# A nanobody interface on a bacterial hemoglobin

The target was hemoglobin from Permianibacter aggregans. Its site combined a largely hydrophobic helical face with two neighboring loops.

Target sequence: MTNACAATGNVLAEKLGRERVARIVHHFYARVREHPRLKVPFLQHVQDWPQHEAIISHFWWVMLGGEKYLDYRYALPSKHHEAGFTPELLQDWLALFNSTLADFLDDEDRAAWMVHAERIGQSLMHFHHHPPSALLLGNLAKEL

Starting nanobody sequence: EVQLVESGGGLVQAGGSLRLSCVASGISIADDDLAWYRQPPGNERDWVATIIDGGTDYADSVKGRFTVSRDNAKNTLYLQMNSLEPEDTATYYCWDNNWIIWGQGTLVTVSS

Predicted complex (target, then binder):
């Protein structure tokens, strides 16, 4: 009973609701598909955009404190995906995500969501430099 | 909030053993792809061990000495470290590949 999100009811996921999280994610990926640099790796690897957006909406829902509602295993990009993933693309991604949130949320909620996005970006940078070979091979075969 | 918390680090003599724990909160780690990494002083974070559904894998430097396991009922990932050597000195981090999150680390110091 130490889960502060469940105890307070101030969880951002609950404030926004699943439909609004999904709508924001949808508009973000619409922008990704038109972004001159980000579109390249995503168009190469995403085959079913509605399915991708549903899976990512669930990811953000959980990160924002929502209760898990899909039984999907998320994966980091493979070594092939890592070869196309750069600090510059991460910065492009964060900037696009922040601007998307700004269009749909007030500054307080935008900033709260961006804390999670920035942490994930830093987590990926550590992983990017030191990928485990077995984990990457397994996730490539299973997730994309 | 979602977090991973490592514990069990400390000072141990060469040849000794330690067991590290990584407790997850805010998420279930059941069936997640999980890993241990370590960061020696002044160095980059290096992969140590991975556990996925159906298997484990280890860096060559720790094979036969380290064992990764998990207890889904306790929402905990473990690293059993035997025959410790001074070069195993590092901060050890757990990693959940499904949710893209690191723990904050636990320091292991192996003295000669």
């Amino acid at each position: 009973m130490t889960n502060a999100c469940a105890a307070t009811g101030n969880v951002l996921a609950e404030k926004l609701g699943r439909e609004r999280v999904a709508r924001i994610v949808h508009h973000f990926y619409a922008r990704v598909r038109e972004h001159p640099r980000l579109k390249v790796p995503f168009l190469q690897h995403v085959q079913d955009w509605p399915q991708h957006e549903a899976i990512i909406s669930h990811f953000w829902w959980v990160m924002l404190g929502g209760e898990k509602y899909l039984d999907y295993r998320y994966a980091l990009p493979s070594k092939h995906h890592e070869a196309g993933f750069t600090p510059e693309l991460l910065q492009d991604w964060l900037a696009l995500f922040n601007s998307t949130l700004a269009d749909f949320l007030d500054d307080e909620d935008r900033a709260a969501w961006m804390v999670h996005a920035e942490r994930i970006g830093q987590s990926l940078m550590h992983f990017h430099h030191h990928p485990p070979s077995a984990l990457l091979l397994g996730n490539l075969a299973k997730e994309l | 909030e979602v977090q991973l918390v490592e514990s069990g680090g400390g000072l141990v003599q060469a040849g000794g053993s330690l067991r590290l724990s990584c407790v997850a909160s805010g998420i279930s780690i059941a069936d997640d792809d999980l890993a241990w990494y370590r960061q020696p002083p002044g160095n980059e974070r290096d992969w140590v061990a991975t556990i996925i559904d159906g298997g484990t894998d280890y860096a060559d430097s720790v094979k036969g000495r380290f064992t990764v396991s998990r207890d889904n009922a306790k929402n905990t990932l473990y690293l059993q470290m035997n025959s410790l050597e001074p070069e195993d000195t590092a901060t050890y981090y757990c990693w959940d590949n499904n949710w893209i999150i690191w723990g904050q680390g636990t320091l292991v110091t192996v003295s000669s």

Numbering runs sequentially along each chain, without an antibody scheme. All structures were modeled, so every binding effect below is a prediction, not a measurement.

Initially, binder Trp99 and Ile100 in CDR3 lay against the target's helices, Asp33 in CDR1 paired with target Arg73, and the framework met target His130. Each variant was built on and compared with the running best, and its edits were dropped unless noted. Edited residues belong to the binder, their contact partners to the target.

## The CDRs and the target's loops

G26S + T50A + N98D was predicted to be harmful. In CDR3, Asn98 had hydrogen-bonded to the backbone of Tyr74; Asp98, whose side chain cannot donate that bond, formed a salt bridge with Arg73 instead, and the binder shifted. Position 26 stayed off the target, while position 50 lost a faint touch on Leu135.

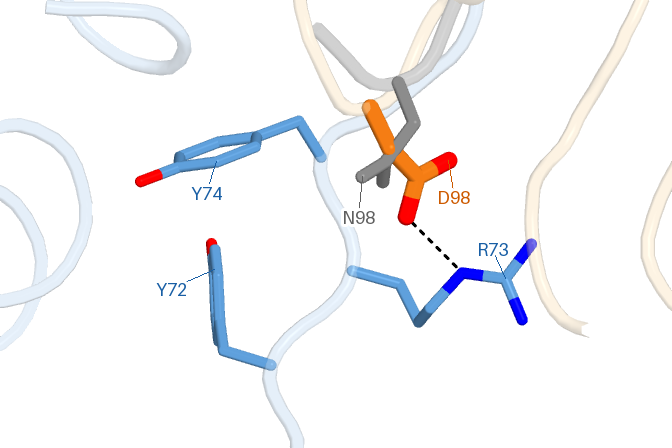
N98D near target Arg73 and Tyr74, with the old side chain gray, the new one orange and target residues blue. The close-ups each come from a single predicted structure, whose polar contacts are dashed; the text counts only contacts that most of the models share.

I27V + G54E was predicted to be helpful and became the running best. The edited residues' contacts do not explain why: CDR1 position 27 still only grazed Val62, and CDR2 position 54 had no stable partner. Elsewhere, binder Tyr37, Trp47 and Ile52 gained contacts with target His128, His130 and Leu140, respectively, while binder Asp33 and Glu44 lost hydrogen bonds.

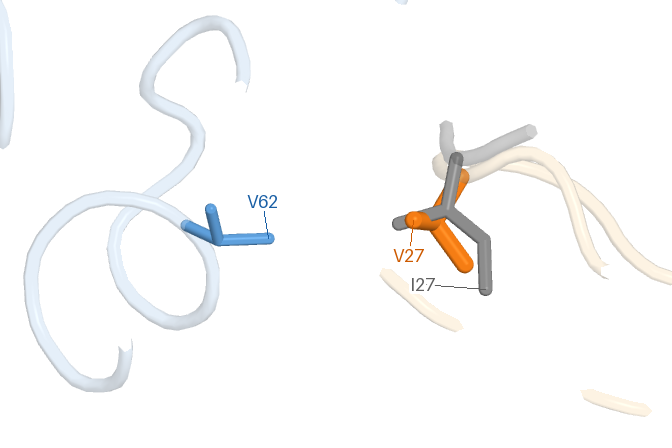
I27V beside target Val62.

The next variant, G55R + N97K, was predicted to be harmful. Asn97 in CDR3 had rested against Pro77; Lys97 instead hydrogen-bonded to the backbones of Leu76, Leu136 and Leu137, while Arg55 remained peripheral. The binder moved and lost the contacts just gained, which may have outweighed the new bonds.

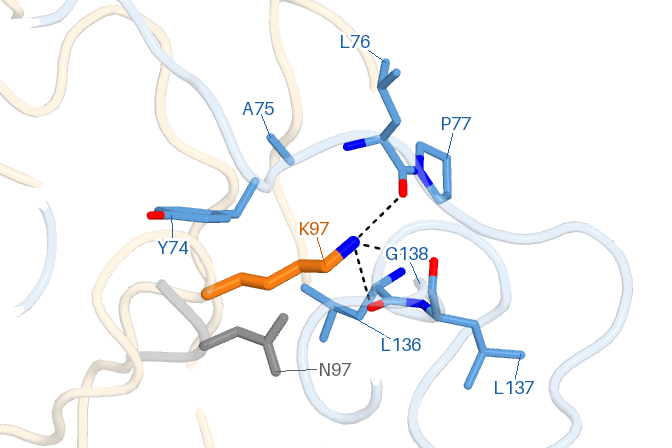
N97K among target Leu76, Pro77, Leu136 and Leu137.

## CDR3 and the helical face

I100D + I101N was predicted to be strongly harmful. Ile100 had nestled among Phe59, Leu76, Pro77, Ile120 and Leu124. Asp100 still hydrogen-bonded to Arg119 and Ser123 but kept only Pro77 from that cluster, suggesting that a charge suited this oily pocket poorly. Position 101 was marginal before and after.

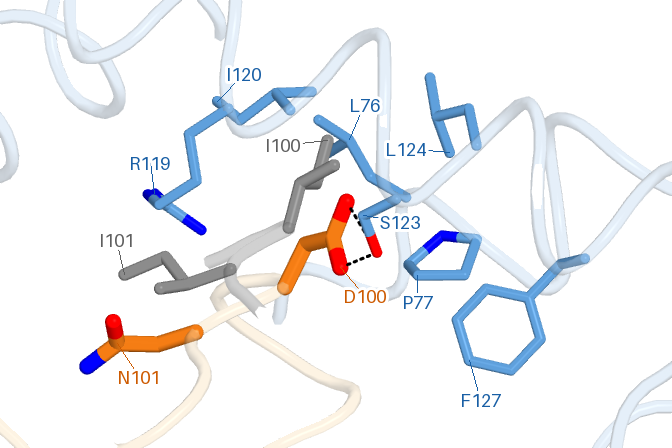
I100D + I101N near target Pro77, Arg119, Ser123 and Leu124.

For D33N + I100L, the predicted effect was harmful. Neutral Asn33 reduced the Arg73 salt bridge to a hydrogen bond. Leu100 kept most of the hydrophobic cluster but lost Leu124 and the backbone bonds to Arg119 and Ser123, so side-chain branching may have mattered too.

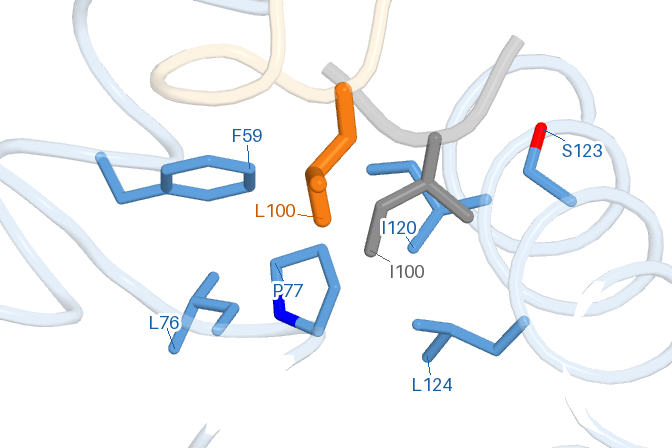
I100L among target Phe59, Leu76, Ile120 and Leu124.

## CDR2, CDR3 and the surface around target Arg73

D53P + N97E + N98D was predicted to be very harmful. Pro53 removed CDR2's salt bridge to Arg73, Glu97 left Pro77, and Asp98 stayed against Tyr74 without bonding to its backbone. Any of these losses could have contributed.

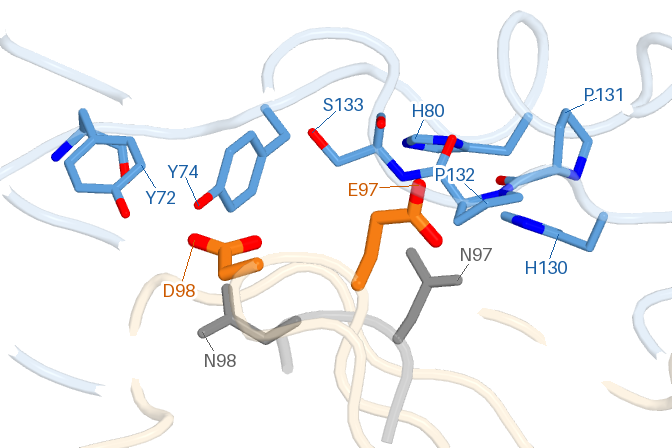
N97E + N98D near target Tyr74 and Pro132.

A harmful effect was predicted for I52T + N97D. Ile52 had covered Leu136 and Leu140, whereas the smaller, polar threonine merely brushed Asn139. Asp97 loosened the Pro77 contact, so both edits gave up nonpolar packing.

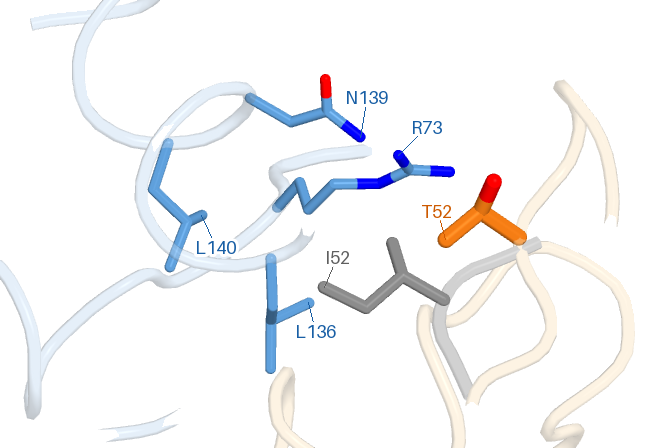
I52T near target Leu136, Asn139 and Leu140.

W95Y + I100N was predicted to be severely harmful. No reliable binding arrangement emerged, so the new contacts were unknown. In CDR3, Trp95 had lain against Pro77 and Phe127, and Ile100 had filled the hydrophobic pocket; polar Asn100 was plausibly a poor substitute.

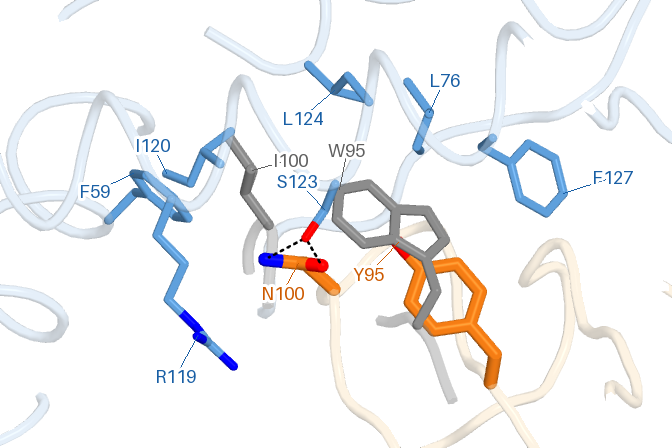
W95Y + I100N with target Phe59, Leu124 and Phe127.

With D33E + D53A, the prediction was strongly harmful. Both aspartates had formed salt bridges with Arg73, and neither bridge survived. Glu33 retained its charge but lay against Leu136, suggesting that reach and placement mattered as well as charge.

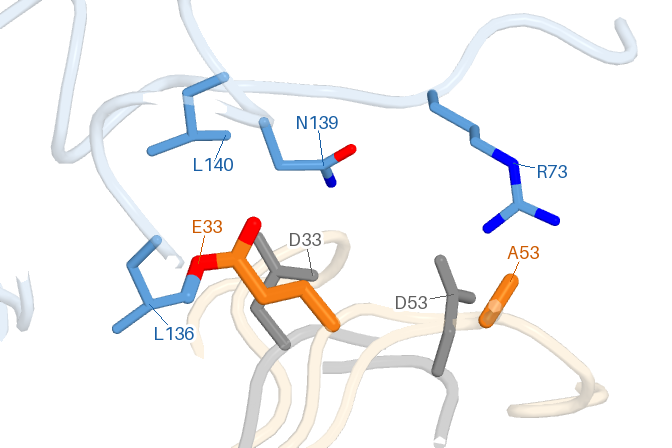
D33E + D53A near target Arg73 and Leu136.

V27I + N97L + N98S was predicted to be harmful. Leu97 exchanged Pro77 for Phe127 and Pro132, Ser98 preserved the Tyr74 backbone bond, and position 27 still skimmed Val62. These reasonable contacts do not explain the result, although the binder shifted and its Ile52 left target Leu140.

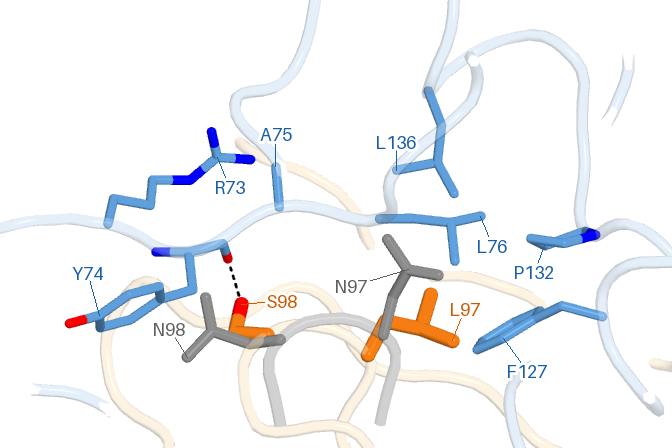
N97L + N98S among target Tyr74, Phe127 and Pro132.

D33N + N97G was predicted to be highly harmful. Asn33 again offered Arg73 a hydrogen bond in place of a salt bridge. Glycine left little to meet Pro77 and may also have made CDR3 more flexible.

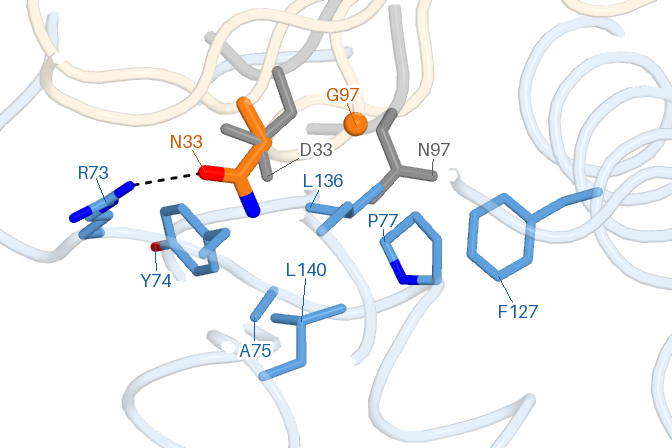
D33N + N97G near target Arg73 and Pro77.

The prediction for V27I + D31N + N98Y was also very harmful. Asn31 in CDR1 removed a like-charge encounter with Asp71 but lost the backbone bond to Arg73. Bulky Tyr98 abandoned Tyr74 for Val62, which Ile27 no longer reached, perhaps because the binder had repositioned.

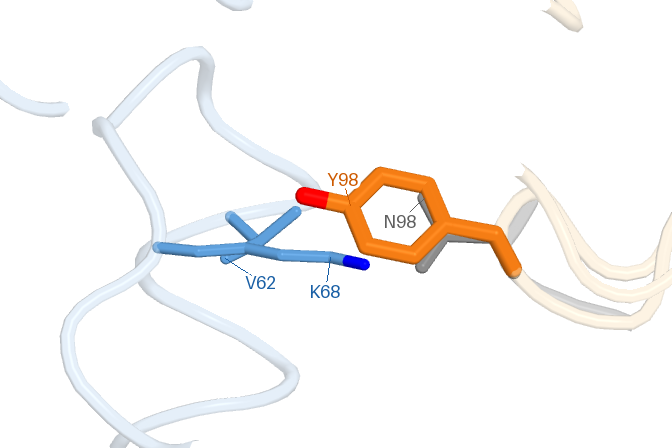
N98Y near target Val62 and Lys68, with the old binder superimposed on the new pose.

I52L + T56A + N97D was predicted to be strongly harmful. Though equally hydrophobic, Leu52 lost isoleucine's hold on Leu136 and Leu140, hinting at a shape requirement. Asp97 kept Pro77 but placed a charge beside its nonpolar ring, and position 56 stayed clear of the target.

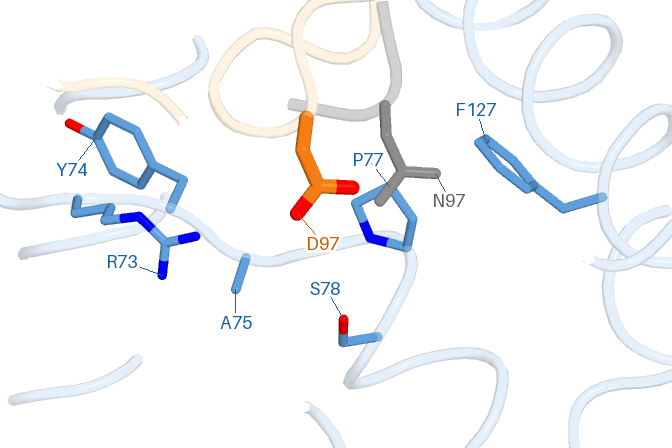
N97D near target Ala75 and Pro77.

## CDR3 between target Tyr74 and Phe127

W95I + N97L + N98S was predicted to be helpful and was carried forward as the running best. Ile95 kept Phe127 but released Pro77, Leu97 left Pro77 for Leu76, Phe127 and Pro132, and Ser98 retained both the packing and the backbone bond at Tyr74. The binder resettled, bringing its Tyr37 against target Pro132.

The same edits at 97 and 98 had appeared in a harmful variant containing Trp95, so the smaller Ile95 may have made room for them. That variant also carried V27I, however, so the comparison did not isolate position 95.

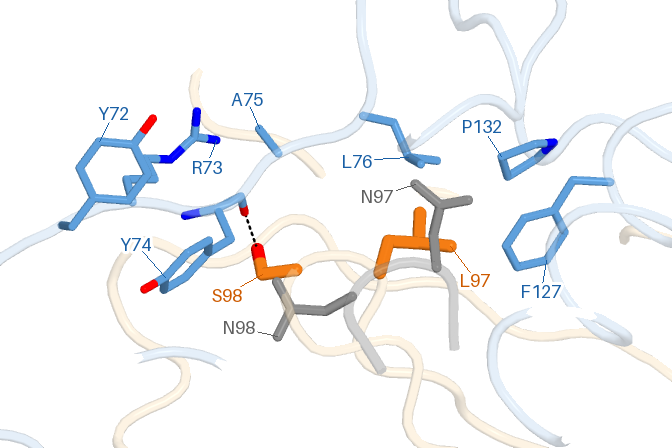
N97L + N98S among target Tyr74, Leu76, Phe127 and Pro132.

S28A + L97E + S98D was predicted to be very harmful. Glu97 surrendered leucine's hydrophobic partners for Pro77, and Asp98 traded Tyr74 for an Arg73 salt bridge. As before, that bridge apparently failed to compensate. Position 28 in CDR1 had no lasting contact either way.

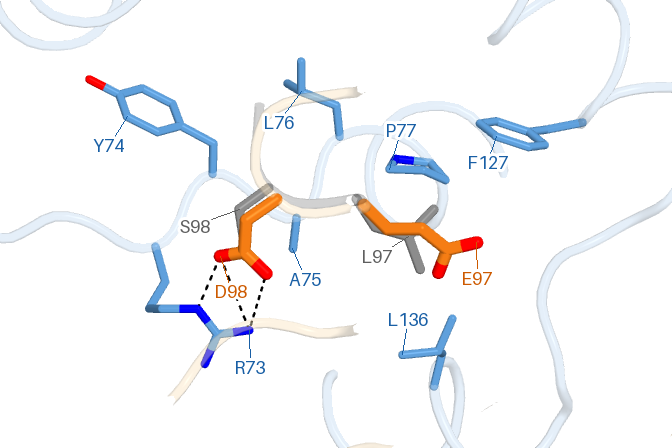
L97E + S98D near target Arg73, Tyr74, Pro77 and Phe127.

For D53P + L97N, a large harmful effect was predicted. Pro53 touched Arg73 without a salt bridge, although binder Glu54 supplied one. Asn97 moved from Leu76, Phe127 and Pro132 to Pro77 and Leu136, and the framework lost hydrogen bonds to target His130, which may have added to the cost.

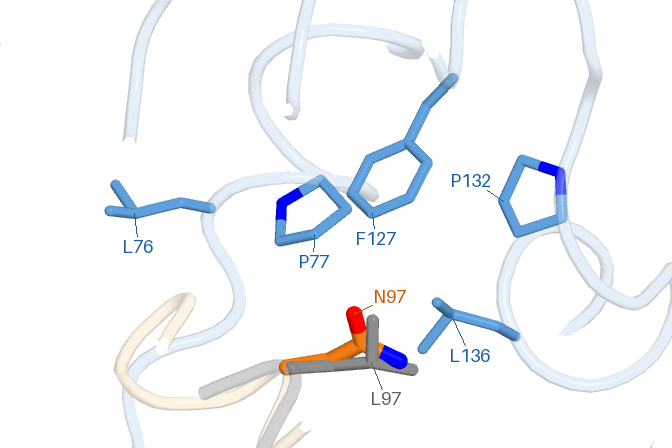
L97N among target Pro77, Phe127, Pro132 and Leu136.

W99T + I100L + I101L was predicted to be severely harmful. Trp99 had spanned Phe59, Val62, Met63, Lys68 and Tyr74, while small Thr99 reached only Phe59 and Tyr74. Leu100 remained well packed, and Leu101 loosened its contact with Met63. Losing the broad indole ring was a likely, though unisolated, cause.

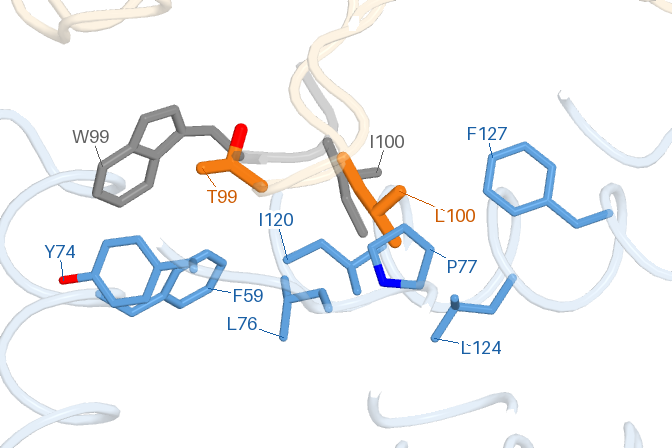
W99T + I100L near target Phe59, Tyr74, Ile120 and Leu124.

V27Q + D53W + L97Y was predicted to be harmful. Gln27 reached Lys68, but Trp53 forfeited the Arg73 salt bridge. Tyr97 kept Phe127 and Pro132 while exchanging Leu76 for Pro77 and Leu136; its bulk may have pushed binder Tyr37 away from target His130 and Pro132.

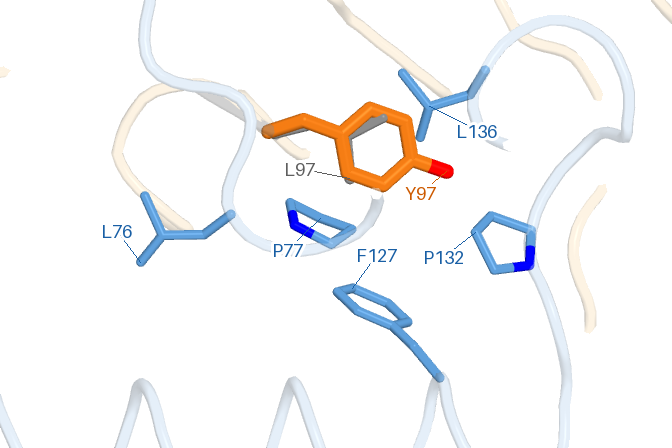
L97Y among target Leu76, Phe127, Pro132 and Leu136.

## The whole interface

The overall best design carried I27V + G54E + W95I + N97L + N98S. Its interface was modeled with confidence, and it was predicted to be far better than the start.

Final sequence: EVQLVESGGGLVQAGGSLRLSCVASGVSIADDDLAWYRQPPGNERDWVATIIDEGTDYADSVKGRFTVSRDNAKNTLYLQMNSLEPEDTATYYCIDLSWIIWGQGTLVTVSS

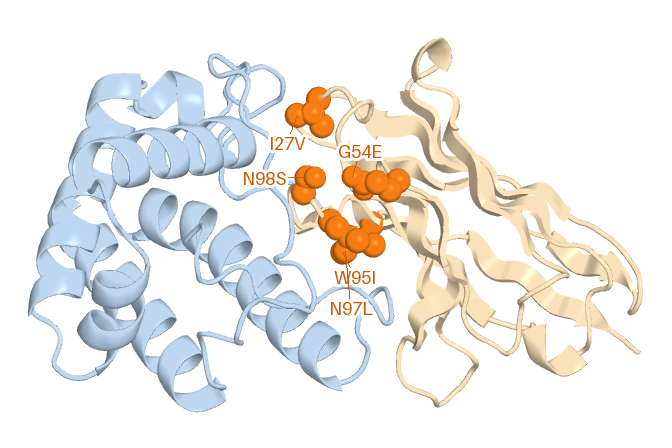
The final complex, with the target pale blue, the binder pale orange and side chains differing from the start as orange spheres.

Because edits came in groups, preferences at single positions remained inferences. The predictions favored a hydrophobic CDR3, with broad Trp99 over target Phe59, Val62 and Met63, and Ile100 against target Ile120 and Leu124. They favored aliphatic Ile95 and Leu97 together at target Phe127, and a small hydrogen-bond donor at 98 for the target's Tyr74 backbone.

Around this core, the predictions favored binder Asp33 and Asp53 facing target Arg73, Ile52 against target Leu136, and framework Tyr37, Glu44, Asp46 and Trp47 along the target's His130 to Ser133 loop. They argued against charges at 97, 98 or 100, shrinking Trp99, giving up the Arg73 salt bridges, and assuming that leucine could stand in for isoleucine.